The target was an antibiotic biosynthesis monooxygenase from Luteimonas.

Target sequence: MPTSHADARYGLTGTMRATPGNRDAVVALLLRDVAELKPAGCHLYVVGLDPEDADLIRVTEVWDSRQAHRDSLQLPSVRAAIAEAMPMLTGEFTRTEFSAVGGLGLPE

Starting nanobody, numbered sequentially along the chain: EVQLQASGGGFVQPGGSLRLSCAASGSPISRYDVGWFRQAPGKEREFVSAITGSDPDKSYYADSVKGRFTISRDNSKNTVYLQMNSLRAEDTATYYCAPLPETFTGGKDDYWGQGTQVTVSS

Predicted structure:
């Protein structure tokens, strides 16, 4: 059966930089209440530590749609985590969007 | 959808004070967590302060401005304020206000607007 990319899910990957000494605290905030993301349309949420840059955090996500991701930012738990994290971030962010066409661990 | 407009910048001597305004239209400001950010020429944009839309609200500050800057919200005027005291040359920047979720996701240019210039110089 041919696969249509029109049915692909919304993917994003990016980085954020913690202020010195705060990476673990930011990671803890990013991982708080993550169970709420699944019913909001999240299929993958990975928080990683950059192996060479002690301040850099990597995040990769897959969502039902860009709108589902945008709506998730209004969840009270997500809003609280963002507000608490901001003073521990330098303001350096990167973001790359992609169409998630499939993968091991992603629903069909 | 909320639209935020920063204003109130100007020229001030070191040690002086300014109050910036972030006026909202299109939606009540209390529905949003609002942040102030700044960008000096040749530098990355950085977080300055934020206030949550909740009641009671909570306020957050970058270490570099704690004790000198105070963020507040006046729901009746649909505006968030940043009171900046004890200004220093390193506070010179264009200041922007934006909803926190939009700024947190990185890479977005849509809600930064023109900002308001603060110049601290003798």
């Amino acid at each position: 059966m041919p696969t249509s990319h029109a049915d692909a899910r919304y993917g994003l990957t990016g980085t954020m930089r913690a202020t010195p000494g705060n990476r673990d605290a930011v990671v803890a905030l990013l991982l708080r209440d993550v169970a709420e993301l699944k019913p909001a349309g999240c299929h993958l949420y990975v928080v990683g530590l950059d192996p060479e840059d002690a301040d850099l955090i990597r995040v990769t996500e897959v969502w039902d749609s860009r709108q589902a991701h945008r709506d998730s930012l209004q969840l009270p738990s997500v809003r609280a985590a963002i507000a608490e994290a901001m003073p521990m971030l330098t303001g350096e962010f990167t973001r790359t969007e992609f169409s998630a066409v499939g993968g091991l661990g992603l629903p069909e | 959808e909320v639209q935020l407009q920063a204003s109130g910048g100007g020229f001030v001597q070191p040690g002086g004070s300014l109050r910036l305004s972030c006026a909202a239209s299109g939606s009540p400001i209390s529905r949003y967590d609002v942040g102030w950010f700044r960008q000096a020429p040749g530098k990355e944009r950085e977080f300055v302060s934020a206030i949550t839309g909740s009641d009671p609200d909570k306020s957050y500050y970058a270490d570099s401005v704690k004790g000198r800057f105070t963020i507040s919200r006046d729901n009746s005027k649909n505006t968030v304020y940043l009171q900046m005291n004890s200004l220093r040359a390193e506070d010179t920047a264009t200041y922007y206000c934006a909803p926190l979720p939009e700024t947190f996701t990185g890479g977005k240019d849509d809600y930064w607007g023109q900002g308001t210039q603060v110049t601290v110089s003798s």

Every structure and effect on binding described here was computed by a predictive model, not measured.

The first candidate, D33E in the binder's CDR1, was predicted to be strongly deleterious. D33 had formed a salt bridge with target R79, and with glutamate the model could not place the binder reliably. Since the charge was unchanged, the extra methylene may have spoiled the geometry of the pair.

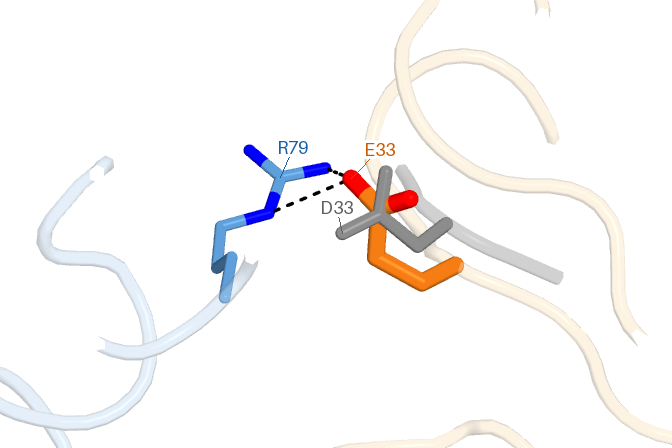
D33E beside target R79, with the old side chain in gray, the new one in orange and the target in blue. These views use one predicted model apiece and draw its polar contacts as dashes; some don't hold up in repeat predictions, and the text doesn't count them.

Next came F104W and T105S in CDR3, which together were expected to give a stronger binder. F104 had nestled among target M16, L30, I82, M86, L89 and F93. Tryptophan kept those contacts and added A85, perhaps filling this hydrophobic pocket more completely. T105 had rested against target L73 and hydrogen-bonded to R95, whereas serine only grazed F93, T94 and R95. Neither substitution was tested alone, and the pair became the working design.

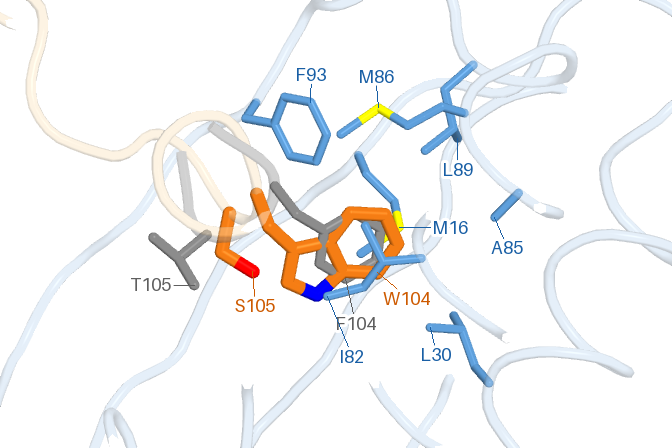
F104W and T105S with target M16, L30, I82, A85, M86, L89 and F93.

R31D with D33A made the nanobody far less likely to bind, by the model, and no dependable pose emerged. Both CDR1 residues had held target R79, R31 through a backbone hydrogen bond and D33 through its charge. Alanine cannot form a salt bridge, and an acid at position 31 apparently did not compensate.

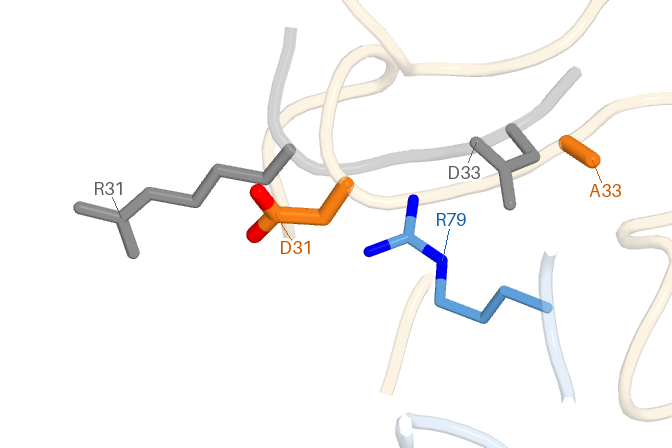
R31D and D33A near target R79.

Pairing D33E with S105K was predicted to be deleterious. This time E33 lay against target R79 and kept the salt bridge. In CDR3, lysine replaced serine's light touch with packing against target M16 and F93 and a salt bridge to E61. These plausible contacts did not explain the decline.

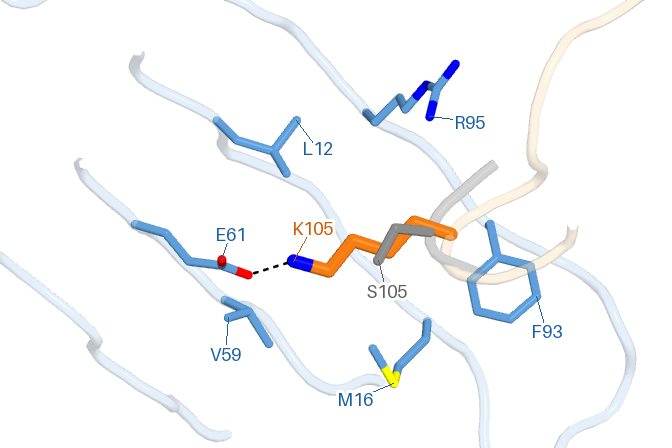
S105K among target L12, M16, V59, E61, F93 and R95.

A much weaker binder was expected from D33S, which left the model without a trustworthy complex. Serine is small and polar but uncharged, so the loss of the salt bridge to target R79 was a likely cause.

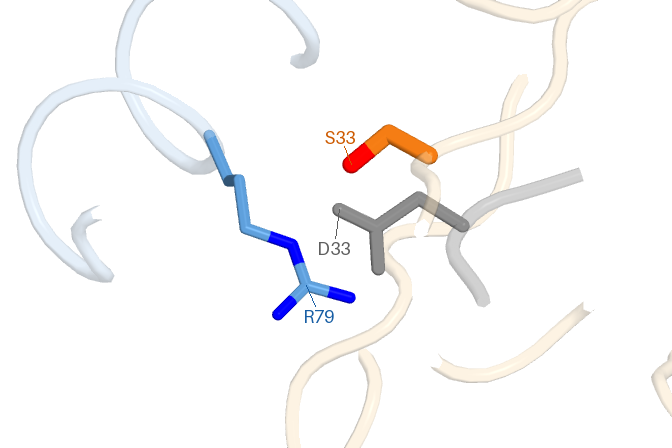
D33S next to target R79.

In CDR2, T52Y was predicted to be highly deleterious. Threonine had only brushed target A83, and with tyrosine the binder's placement became uncertain. There may have been no room for an aromatic ring so close to the target helix.

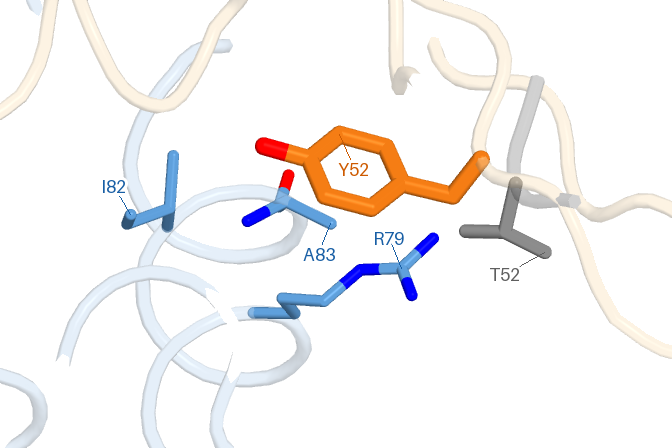
T52Y with target R79, I82 and A83.

The CDR3 pair T103L and G106S left the design less likely to bind, by the model. Leucine settled against target M86 and F93, which threonine had merely skimmed. S106 kept glycine's faint contact with target R95 but not with F93, and binder S105 gained a backbone hydrogen bond to R95. The added contacts gave no clear reason for the setback.

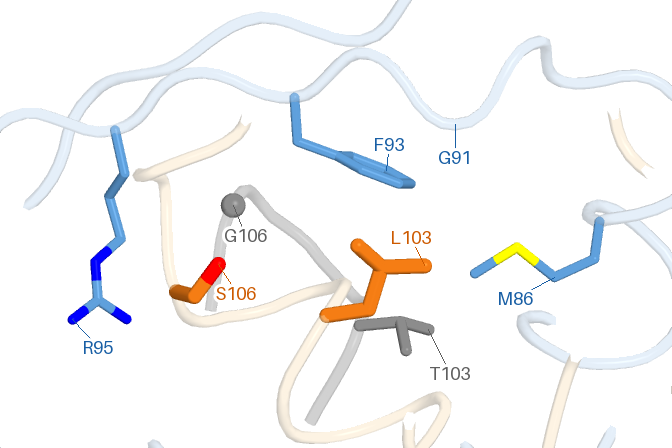
T103L and G106S with target M86, G91, F93 and R95.

E102K, also in CDR3, was predicted to be neutral and was not kept. Glutamate had formed a salt bridge with target R70, while lysine found no lasting partner. That bridge seemed far more dispensable than the one to target R79.

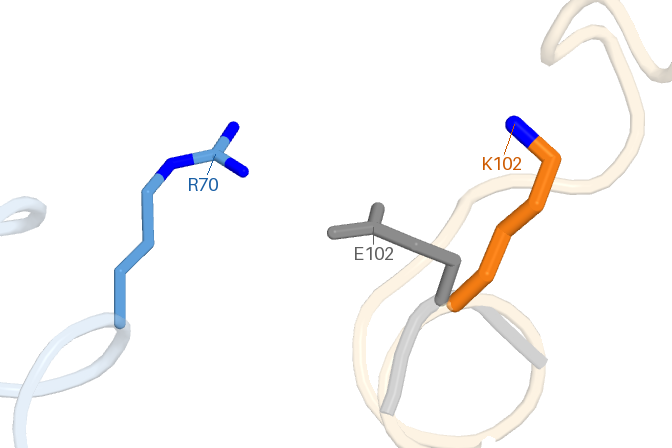
E102K beside target R70.

One residue earlier, P101Q was predicted to be beneficial, and it joined the working design. Proline had touched target L73, and glutamine lay against both L73 and R79. Its longer, more flexible side chain may have helped span the gap between them.

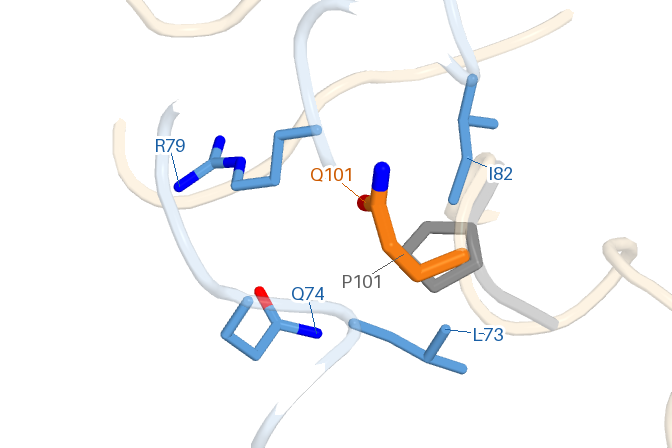
P101Q with target L73, Q74, R79 and I82.

The D33Q candidate was expected to be a far weaker binder. Glutamine leaned on target R79 and hydrogen-bonded to its backbone, while binder Q101 shifted from R79 to I82. A neutral amide could evidently reach the arginine, but seemed a poor replacement for the charge pair.

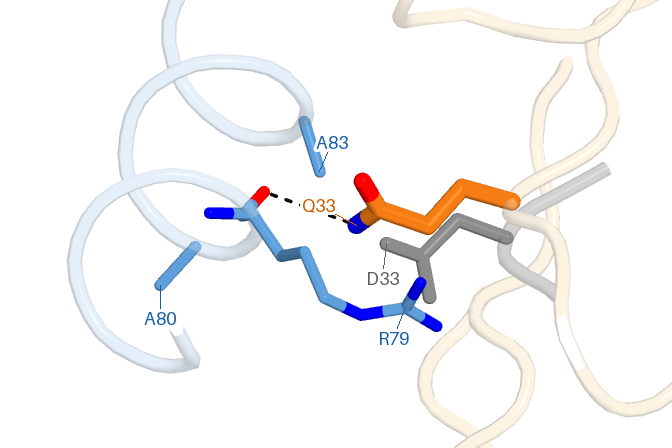
D33Q with target R79, A80 and A83.

L100P in CDR3 left the nanobody about as likely to bind, by the model, and leucine stayed. L100 had covered target I82, A83 and M86, whereas proline met only M86. This suggested that the other contacts at this position contributed little.

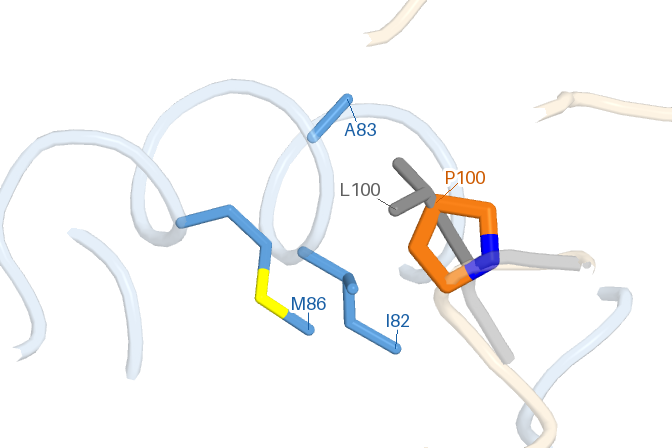
L100P facing target I82, A83 and M86.

Combining T103V with G107E in CDR3 was expected to make a stronger binder, and both entered the working design. Valine turned a glancing contact with target M86 into hydrophobic packing. Where glycine had lacked a stable partner, E107 lay along target R66 and formed a salt bridge with R70, although it also approached the like-charged E97. Meanwhile, binder E102 lost its bridge to R70, and Q101 lost its contact with R79. An acid plausibly suited this arginine-rich patch, but either substitution could have supplied the gain.

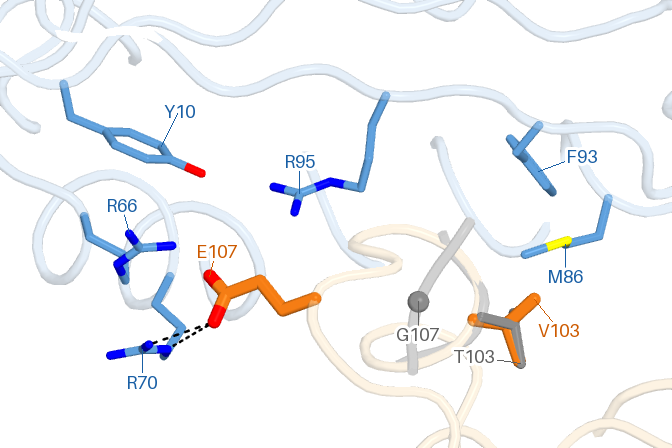
G107E and T103V, with the old binder overlaid on the new pose, near target Y10, R66, R70, M86, F93 and R95.

By the model, D33T made binding much less likely. Threonine sat against target A83 instead of pairing with R79. Binder S30 and T52 gained backbone hydrogen bonds to R79, and L100 moved from target A83 to I82, but these adjustments apparently could not offset the missing charge.

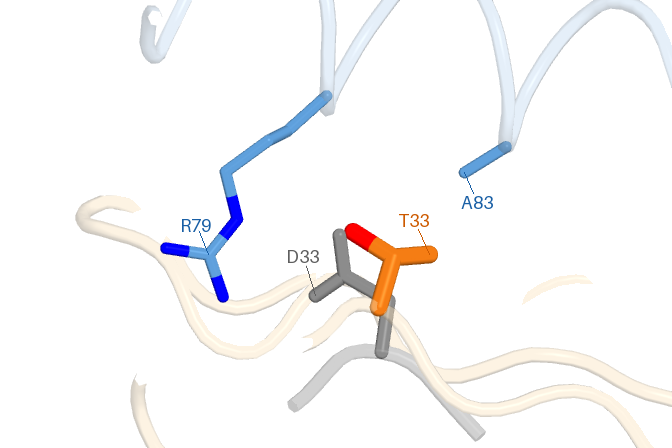
D33T with target R79 and A83.

R31K and Y32L in CDR1 were jointly predicted to be neutral and were not carried forward. Lysine preserved the backbone hydrogen bond to target R79, as might be expected of a bond that needs no particular side chain. Leucine, like tyrosine, hardly met R79. Binder E107 gained a salt bridge to target R66 without evident net benefit.

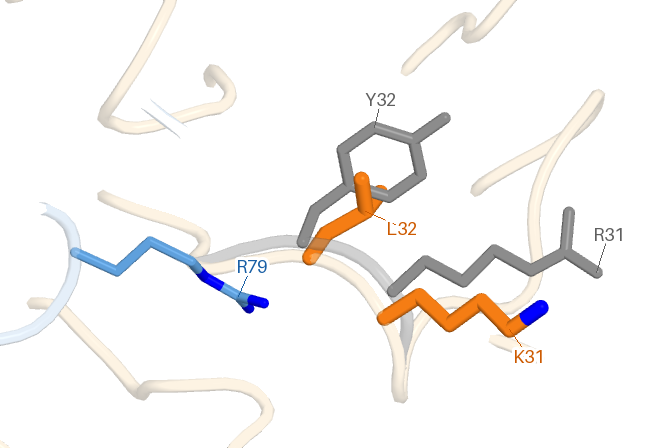
R31K and Y32L around target R79.

With Q101Y and V103I in CDR3, a weaker binder was expected. Position 101 still contacted target L73, and position 103 still contacted M86. Elsewhere, binder L100 picked up target I82, while E107 gained a salt bridge to R95 and stopped packing against R66. The bulkier side chains may have nudged the loop, though the contacts did not single out a cause.

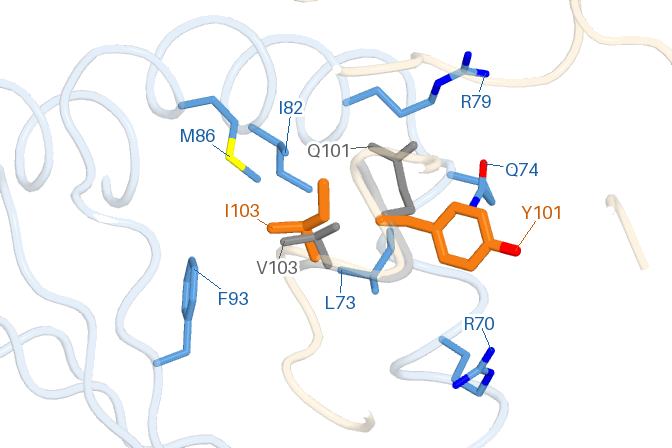
Q101Y and V103I with target R70, L73, Q74, R79, I82, M86 and F93.

L100F plus S105N was predicted to be severely deleterious. Phenylalanine added target I82 to leucine's contacts with A83 and M86. Asparagine added target L73 and retained the backbone hydrogen bond to R95 that S105 was making by then. In the binder's framework, however, F47 lost target M86 and Y60 lost E84. Extra bulk in CDR3 may have levered the framework away from the target.

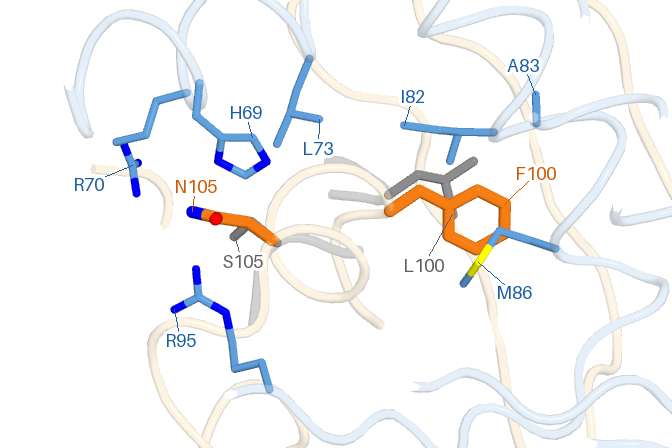
L100F and S105N with target H69, R70, L73, I82, A83, M86 and R95.

The candidate carrying L100V and G106R was less likely to bind, by the model. Valine held target M86 but lost A83, and binder Q101 regained target R79. Arginine found no consistent partner where glycine had lightly touched target R95. Because proline at 100 had earlier been tolerated with only the M86 contact, suspicion fell on the new positive charge near R95, although G106R was never tested alone.

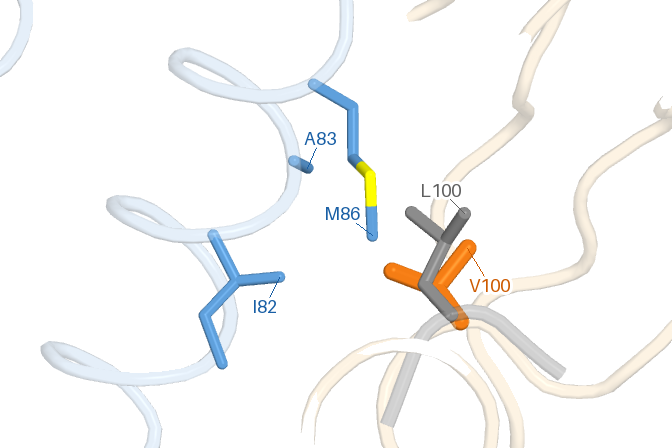
L100V facing target I82, A83 and M86.

The best design overall carried P101Q, T103V, F104W, T105S and G107E. It was expected to be a much stronger binder than the starting nanobody, and its interface was predicted with confidence.

Final sequence: EVQLQASGGGFVQPGGSLRLSCAASGSPISRYDVGWFRQAPGKEREFVSAITGSDPDKSYYADSVKGRFTISRDNSKNTVYLQMNSLRAEDTATYYCAPLQEVWSGEKDDYWGQGTQVTVSS

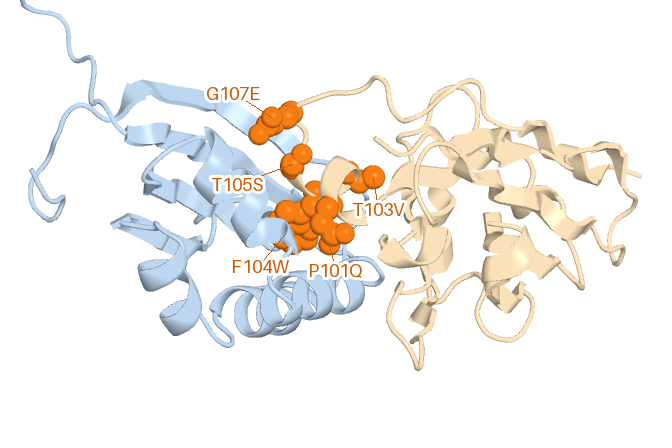
The final complex, with the target in pale blue, the binder in pale orange and the side chains that differ from the start as orange spheres.

Most clearly, the predictions favored aspartate at binder position 33, paired with target R79. Every candidate that replaced it fared worse, even with glutamate, suggesting that both charge and length mattered. They also favored hydrophobic cover for target M86 and its neighbors, supplied by binder F37, F47 and Y60 in the framework and by L100 and V103 in CDR3. A large aromatic at 104 occupied the pocket lined by target M16, L30 and F93, with tryptophan preferred when accompanied by a small serine at 105.

Around that core, the predictions favored glutamine at 101 against target L73 and, together with valine at 103, glutamate at 107 near target R66 and R70. Binder positions 31, 32 and 102 tolerated the substitutions tried. The model disfavored tyrosine at 52 and, on the less certain evidence of paired substitutions, larger side chains than the final ones at 100, 101, 103, 105 and 106, even when they added contacts.